Researcher: The target is the cysteine desulfuration protein SufE from Gammaproteobacteria: MTVIDQLVEDFELLSDWDERFNYIMELGEKLPAMPEAEKTEQTLVRGCTSKSWVRGWFTDGRFDFTADSEAIIGRGMLSLARNIYVGKTAREMLEIDLLDFANRTGLMAHLTPTRQKGLHALIMLLRRLASEQLAREEK

The starting nanobody, numbered sequentially along its chain, is: DVQLVESGGGLVQPGGSLRLSCAASESIVSEYTMAWYRQGPGEQRELVAVIFSDGKTNYADSVKGRFTISRDNAKNMVYLLMSNLRPEDTAVYYCNRLFYEPWGQGTQVTVSS

Modelled complex:
């Protein structure tokens, strides 16, 4: 059983969508503050209608990032992504597919098309950071 | 920074009961959705019970009707009352904020037939 399989099973224990969205909002409230100095054109996430920012880096091959979003669902997903990806290697991040999680749980399907595009952009940005790091590690 | 200490495990016969306790090092029990997980021999860790910040609870089908999660916000404690225990409930039990790391040491529950 993969990490994503386990996360899907755990998320589905939350029995209705009101509980699921309330929990996502709770996660968003716990997202660590992103320093205002880091909210720049360079950290702005392309493809998000609501402004969102991500600044990611690897230290000794282990991922960390700061992030924020003007959309509560975006903050919630970024907080979930922190709980899952911080401390992981680039390869481990690529093995943990948050898009698969969002699709299998029905989270993506419960969003408007605009919010789907934004959430997709956030997830794919994190995946790209891992891919670029893995490429750097291969020299 | 947040430390979670599970206790109350032990050896119990089938049909017996145990109450597990979870002490948090900080006042987090009222602010977070709290959960009990378990990991049986050679198995993946699984979520068994959840208590939301508003007090609502959810349970895995395998324990529904037998386990009760509760909390004491003033004492910063979470509990799992387990009744009608079965051998398949044998596991290390962990308490945590839902979907957070790191994990405590857990407490061993052994249901011996």
């Amino acid at each position: 059983m993969t990490v994503i399989d386990q996360l899907v099973e755990d998320f589905e224990l939350l029995s209705d969508w009101d509980e699921r969205f309330n929990y996502i909002m709770e996660l968003g409230e716990k997202l660590p503050a992103m320093p205002e100095a880091e909210k720049t054109e360079q950290t702005l996430v392309r493809g998000c209608t609501s402004k969102s920012w991500v600044r990611g880096w690897f230290t000794d091959g282990r991922f960390d990032f700061t992030a924020d979003s003007e959309a509560i669902i975006g903050r919630g997903m970024l907080s979930l992504a922190r709980n899952i990806y911080v401390g992981k290697t680039a390869r481990e991040m690529l093995e943990i597919d948050l898009l698969d999680f969002a699709n299998r749980t029905g989270l993506m399907a419960h969003l408007t098309p605009t919010r789907q595009k934004g959430l997709h952009a956030l997830i794919m940005l994190l995946r790209r950071l891992a891919s670029e790091q893995l490429a750097r590690e291969e020299k | 920074d947040v430390q979670l200490v599970e206790s109350g495990g032990g050896l119990v016969q089938p049909g017996g009961s145990l109450r597990l306790s979870c002490a948090a090092s900080e006042s987090i029990v009222s602010e977070y959705t709290m959960a009990w997980y378990r990991q049986g021999p050679g198995e993946q860790r699984e979520l068994v019970a959840v208590i939301f910040s508003d007090g609502k609870t959810n349970y895995a089908d395998s324990v529904k009707g037998r386990f009760t999660i509760s909390r004491d916000n003033a004492k910063n404690m979470v509990y799992l009352l387990m009744s009608n225990l079965r051998p398949e409930d044998t596991a290390v039990y962990y308490c945590n904020r839902l979907f957070y790391e790191p994990w405590g040491q857990g407490t061993q529950v052994t249901v011996s037939s």

Modeller: None of these binders has been made or assayed, so all structures and binding effects are predictions.

Researcher: The first round puts asparagine in place of Thr33, in the binder's CDR1. What happens?

Modeller: Thr33 rests against the target's Tyr23 and hydrogen-bonds to its Glu26 through both backbone and side chain. Predicted affinity falls sharply. The variant has no reliable placement on SufE, perhaps because asparagine cannot reproduce threonine's bonding geometry.

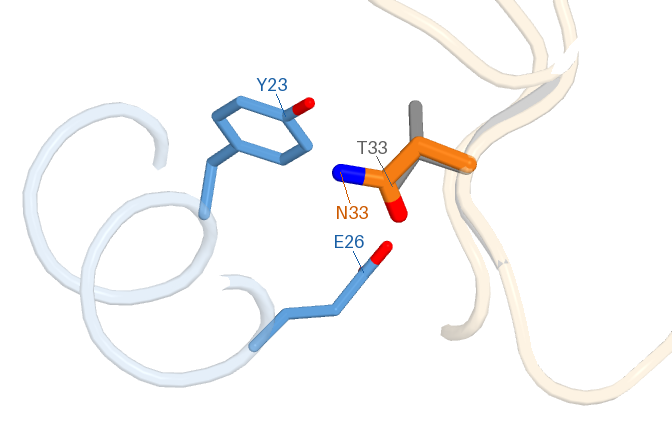
Asparagine (orange) in place of Thr33 (gray), overlaid on the earlier design's pose, with target Tyr23 and Glu26 in blue. Throughout, dashed lines are the polar contacts of just the one model drawn; a bond that most other predictions lack is treated as absent in the text.

Researcher: What about proline in place of Val50, in CDR2?

Modeller: Val50 meets the target's Leu13 and Leu14. The substitution is expected to hurt badly, and the binding arrangement becomes uncertain. Proline lacks a backbone NH and may distort the strand facing these leucines.

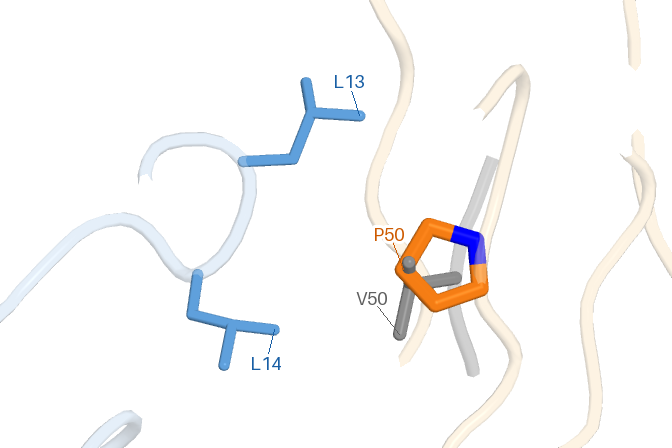
Proline in place of Val50, with target Leu13 and Leu14.

Researcher: And arginine in place of Phe52, also in CDR2?

Modeller: Phe52 lies against the target's Leu14 and Glu19. Predicted affinity rises, making this the template, the design that further substitutions build on. Arg52 contacts only Glu19, and may suit that acidic neighbour better than a rigid ring does. Elsewhere in the binder, Asn58 gains contact with target Leu13, Leu98 leaves target Leu14, and Arg45 loses its backbone hydrogen bond to target Gln6.

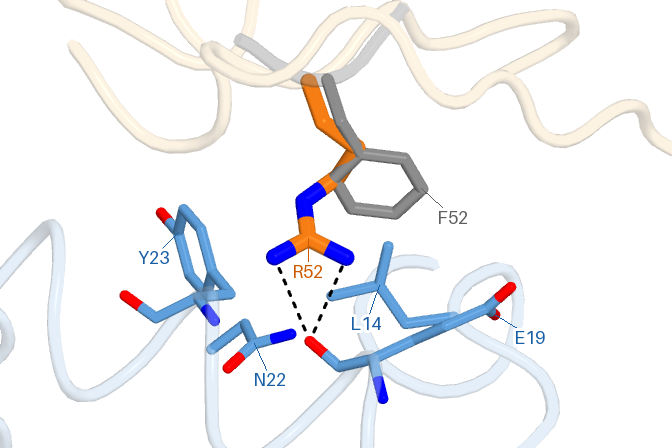
Arginine in place of Phe52, with target Leu14, Glu19, Asn22 and Tyr23.

Researcher: How does leucine in place of Tyr100 fare, in CDR3?

Modeller: Tyr100 touches the target's Leu27 and Asn83. Leucine is far inferior by the score, and no dependable complex emerges. Hydrophobicity alone seems insufficient, possibly because leucine lacks tyrosine's reach.

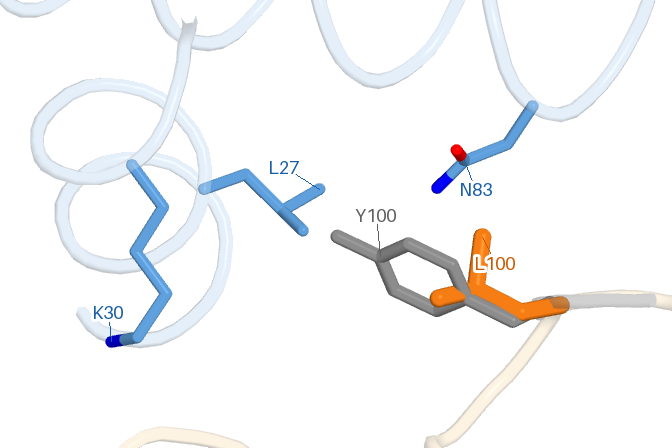
Leucine in place of Tyr100, with target Leu27, Lys30 and Asn83.

Researcher: Next is glycine in place of Asn58, in CDR2.

Modeller: Asn58 sits against the target's Leu13 and Leu14 and hydrogen-bonds to its Glu19. Glycine greatly underperforms the template in silico, leaving the binder's position unresolved. Losing the side chain probably removes those interactions and may loosen the backbone.

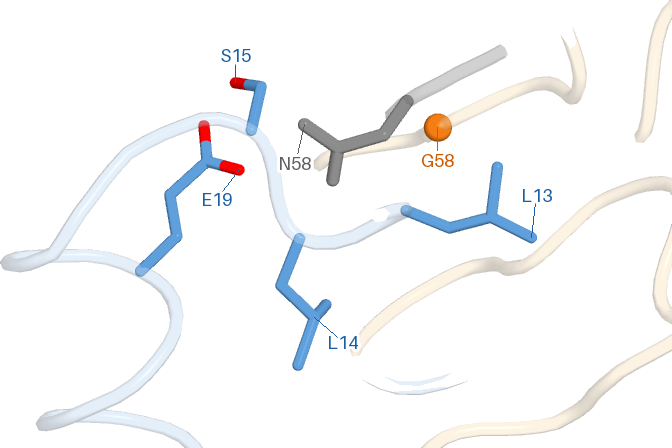
Glycine in place of Asn58, with target Leu13, Leu14, Ser15 and Glu19.

Researcher: What does lysine in place of Glu31 do in CDR1?

Modeller: In the template, Glu31 makes a salt bridge and a backbone hydrogen bond with the target's Lys30. Predicted affinity falls steeply. The new contacts cannot be trusted, but reversing the charge plausibly turns attraction into repulsion.

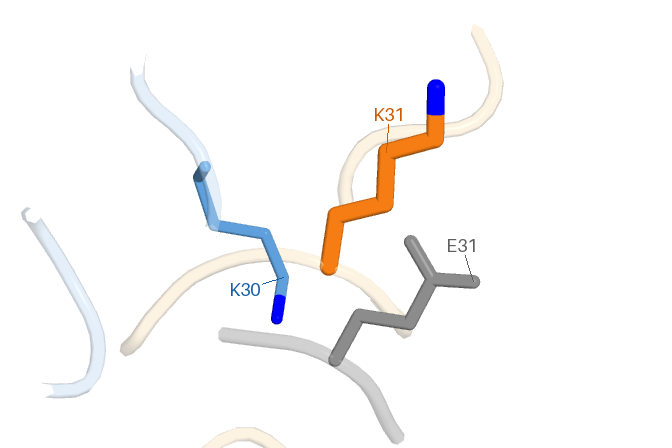
Lysine in place of Glu31, with target Lys30.

Researcher: How about phenylalanine in place of Tyr100?

Modeller: That removes the hydroxyl from the ring spanning the target's Leu27 and Asn83. It is expected to hurt. Phe100 retains only the Asn83 contact, and binder Glu31 loses its salt bridge, although binder Arg45 regains its bond to target Gln6. The hydroxyl may help seat the ring, despite having no identified hydrogen bond to the target.

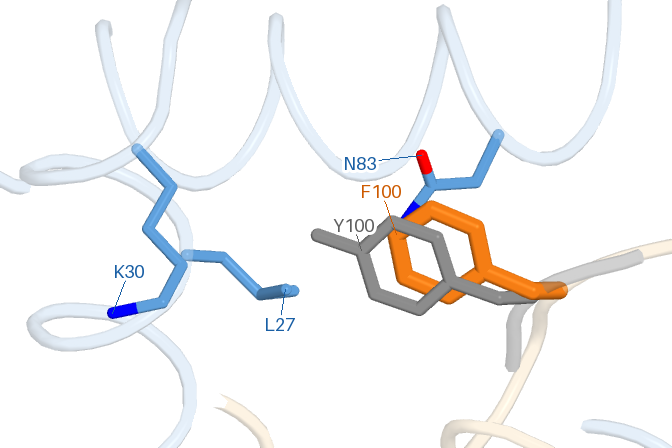
Phenylalanine in place of Tyr100, with target Leu27, Lys30 and Asn83.

Researcher: And lysine in place of Asn58?

Modeller: The asparagine links the target's Leu13, Leu14 and Glu19. By the score, lysine is far inferior, with no convincing bound arrangement. Although its charge could complement Glu19, this spot probably needs a compact polar group that fits beside the leucines.

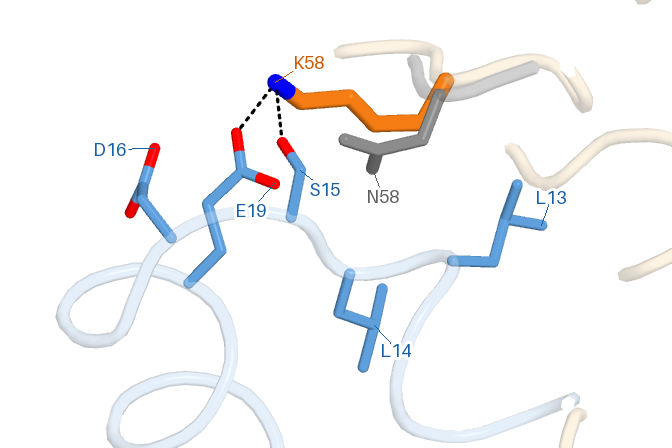
Lysine in place of Asn58, with target Leu13, Leu14, Ser15, Asp16 and Glu19.

Researcher: This round puts arginine in place of Ser53, in CDR2. What follows?

Modeller: Ser53 hydrogen-bonds to the target's Glu26. Predicted affinity rises greatly, and Arg53 joins Arg52 in the template. It lies along Glu26 and forms salt bridges with the target's Glu26 and Glu29, while approaching its like-charged Lys30. The gain could come from added packing or from charge pairing, which this round cannot separate.

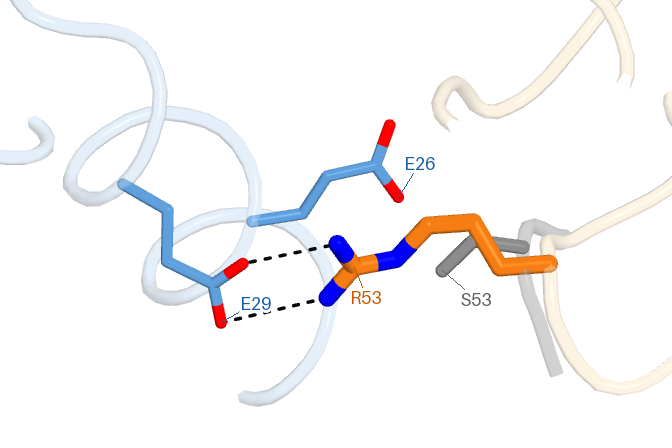
Arginine in place of Ser53, with target Glu26 and Glu29.

Researcher: What comes of isoleucine in place of Thr33?

Modeller: Threonine still touches the target's Tyr23 and bonds to its Glu26. Isoleucine underperforms heavily in silico. It keeps the Tyr23 contact, but hydrogen bonding to Glu26 disappears, and binder Arg53 is no longer near target Lys30. Since isoleucine preserves the branching, threonine's small size and hydroxyl look important.

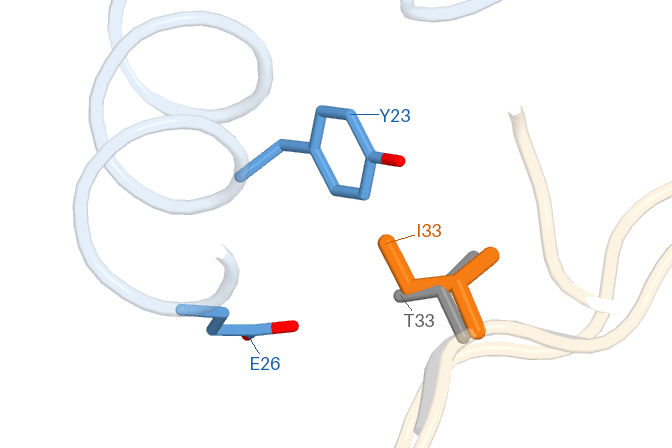
Isoleucine in place of Thr33, with target Tyr23 and Glu26.

Researcher: And serine in place of Tyr100?

Modeller: Giving up the ring that meets the target's Leu27 and Asn83 is expected to hurt severely. Ser100 makes no lasting contact. Binder Phe99 also separates from target Leu7 and Leu80, and binder Glu31 loses its backbone bond to target Lys30. Tyrosine may therefore help position its neighbour too.

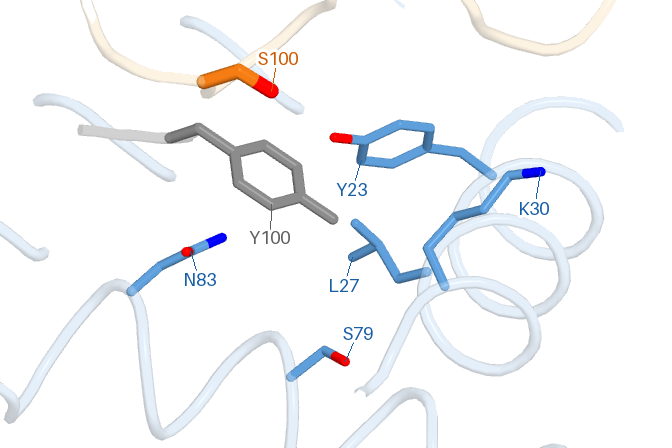
Serine in place of Tyr100, with target Tyr23, Leu27, Lys30, Ser79 and Asn83.

Researcher: What happens with leucine in place of Arg52?

Modeller: In the current template, Arg52 both touches the target's Glu19 and forms a salt bridge with it. Leucine outperforms it in silico and is carried forward alongside Arg53. Leu52 contacts Glu19 and recovers target Leu14, though binder Glu31 loses its backbone bond to target Lys30. Nonpolar fit seems to outweigh the salt bridge. Phenylalanine touched the same pair, so leucine's shape probably matters as well.

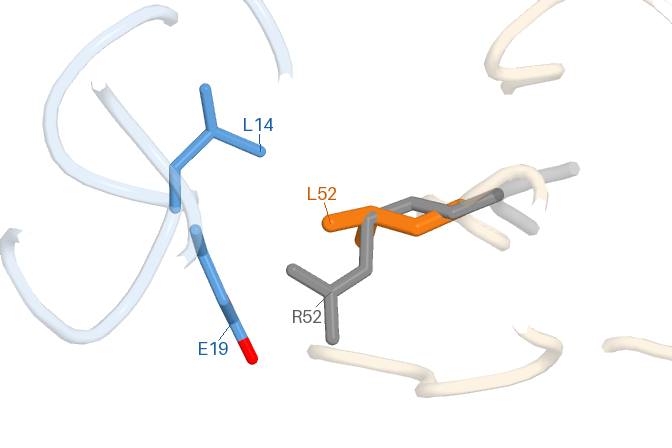
Leucine in place of Arg52, with target Leu14 and Glu19.

Researcher: How does isoleucine in place of Arg53 compare?

Modeller: Arg53 pairs with the target's Glu26 and Glu29, near its Lys30. Predicted affinity is essentially unchanged, and the template keeps arginine. Ile53 simply rests against Glu26. This suggests that packing supplies much of the advantage over serine, with arginine's salt bridges perhaps offset by repulsion from Lys30.

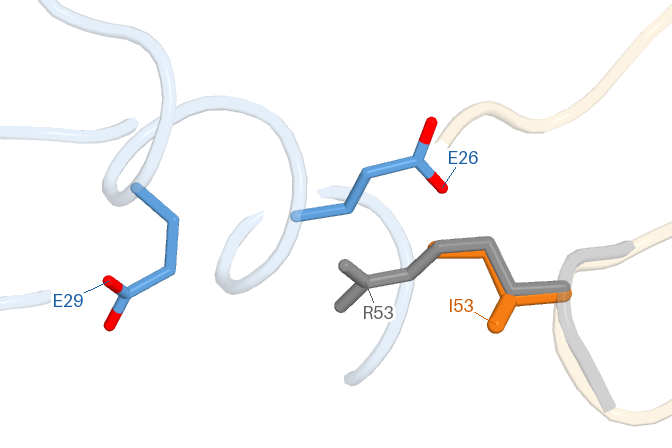
Isoleucine in place of Arg53, with target Glu26 and Glu29.

Researcher: Next is arginine in place of Tyr100.

Modeller: Compared with tyrosine lying across the target's Leu27 and Asn83, arginine is inferior by the score. It only grazes target Leu27, Lys30 and Ser79. Binder Phe99 loses target Leu80, and binder Gln44 loses its hydrogen bond to the backbone of target Met1. Length apparently cannot fully replace the ring's packing.

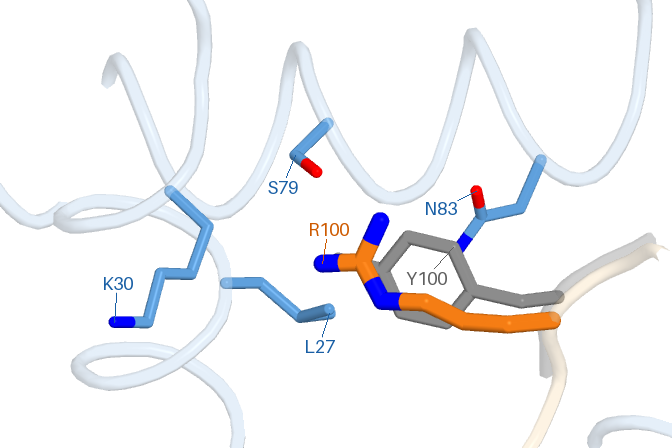
Arginine in place of Tyr100, with target Leu27, Lys30, Ser79 and Asn83.

Researcher: What about glutamine in place of Phe99, next door in CDR3?

Modeller: Phe99 nestles among the target's Leu7, Asp10, Phe11, Tyr23 and Leu80, with a backbone hydrogen bond to its Asn83. Predicted affinity falls. Gln99 keeps Leu7, Asp10 and Tyr23 and adds a hydrogen bond to Tyr23, but loses Phe11, Leu80 and Asn83. Binder Tyr100 also parts from Asn83, and binder Gln44 loses its bond to target Met1. The new bond seems poor compensation for underfilling a largely hydrophobic pocket.

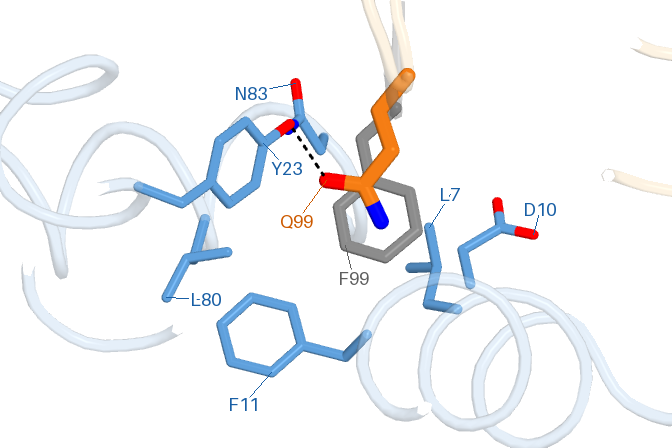
Glutamine in place of Phe99, with target Leu7, Asp10, Phe11, Tyr23, Leu80 and Asn83.

Researcher: And valine in place of Tyr59, in CDR2?

Modeller: Tyr59 only brushes the target's Leu13. The variant is about level by the score, so tyrosine stays. Valine's contact is equally faint, suggesting that the ring adds little to the interface.

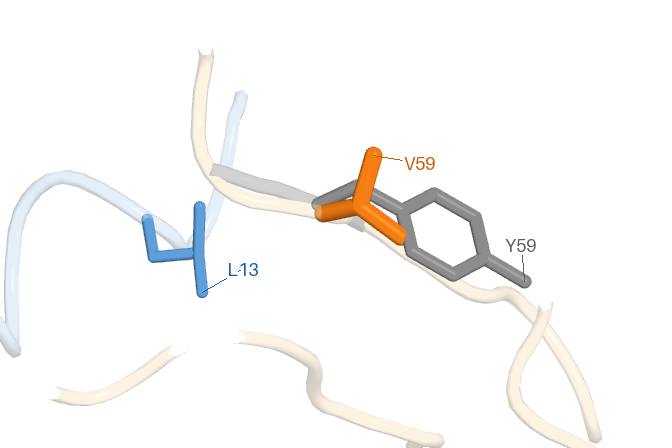
Valine in place of Tyr59, with target Leu13.

Researcher: What does methionine in place of Tyr59 do?

Modeller: Starting from the same glancing contact with target Leu13, predicted affinity holds roughly steady, and the template stands. Met59 also just skims that leucine, as fits a peripheral position. Binder Arg53 is no longer close to target Lys30, without evident benefit.

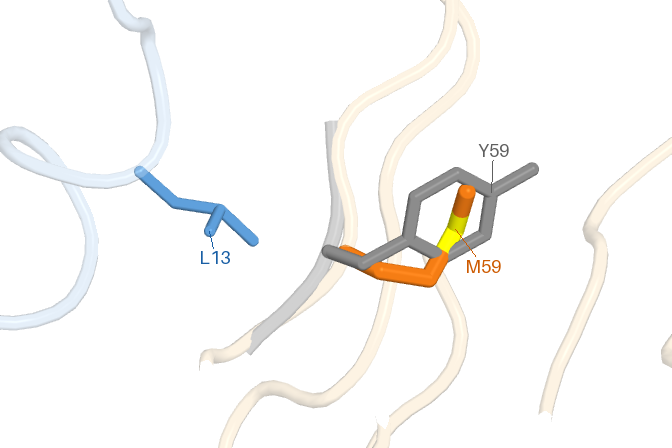
Methionine in place of Tyr59, with target Leu13.

Researcher: How about glutamate in place of Leu52?

Modeller: Leu52 sits against the target's Leu14 and Glu19. Glutamate underperforms by a wide margin in silico. It loses Leu14 and brings a negative charge against Glu19. Repulsion and lost packing probably outweigh the salt bridges that binder Lys56 gains with target Asp16 and Glu19.

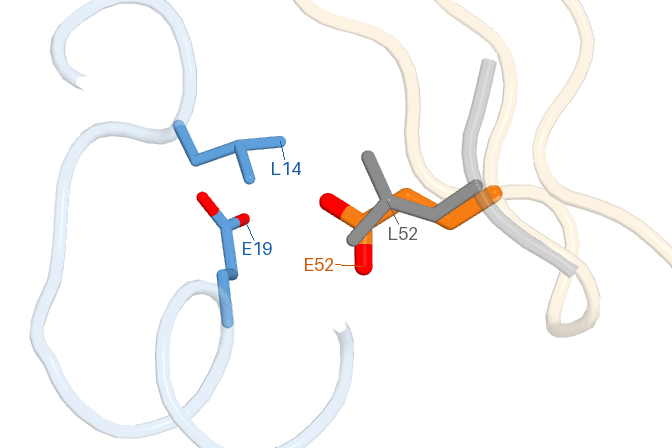
Glutamate in place of Leu52, with target Leu14 and Glu19.

Researcher: Which design comes out best overall?

Modeller: The one with leucine in place of Phe52 and arginine in place of Ser53. Its predicted affinity is far above the starting design's, and its interface is modelled with confidence. Its sequence is: DVQLVESGGGLVQPGGSLRLSCAASESIVSEYTMAWYRQGPGEQRELVAVILRDGKTNYADSVKGRFTISRDNAKNMVYLLMSNLRPEDTAVYYCNRLFYEPWGQGTQVTVSS

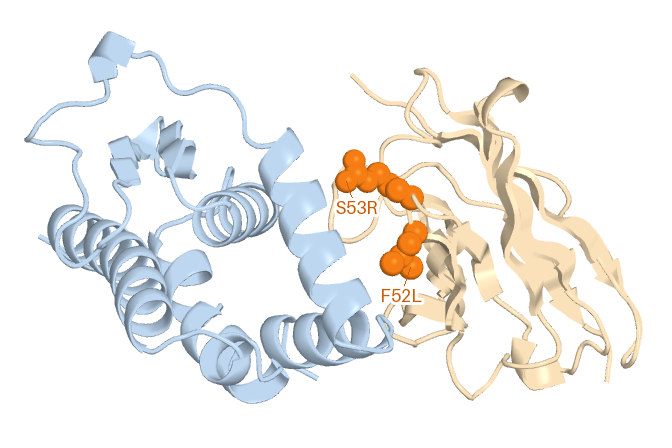
The final complex, with SufE pale blue, the binder pale orange, and the binder's Leu52 and Arg53 side chains as orange spheres.

Researcher: So what does this target want from a binder?

Modeller: The predictions favor aromatic anchors in CDR3: Phe99 in the pocket between the target's helices, and Tyr100 across its Leu27 and Asn83. They favor compact hydrogen-bonding residues, with binder Thr33 facing target Glu26 and binder Asn58 facing target Glu19, plus an acidic residue at position 31 opposite target Lys30.

In CDR2, position 52 does best with leucine against target Leu14. Position 53 appears to need enough side chain to lie against target Glu26, and either arginine or isoleucine serves. Position 59 tolerates both replacements tried.

The predictions disfavor proline at binder position 50, like charges facing the target at 31 or 52, and every replacement tried at 33, 58, 99 and 100. Although this surface has many acidic residues, close fit appears to count for more than extra salt bridges.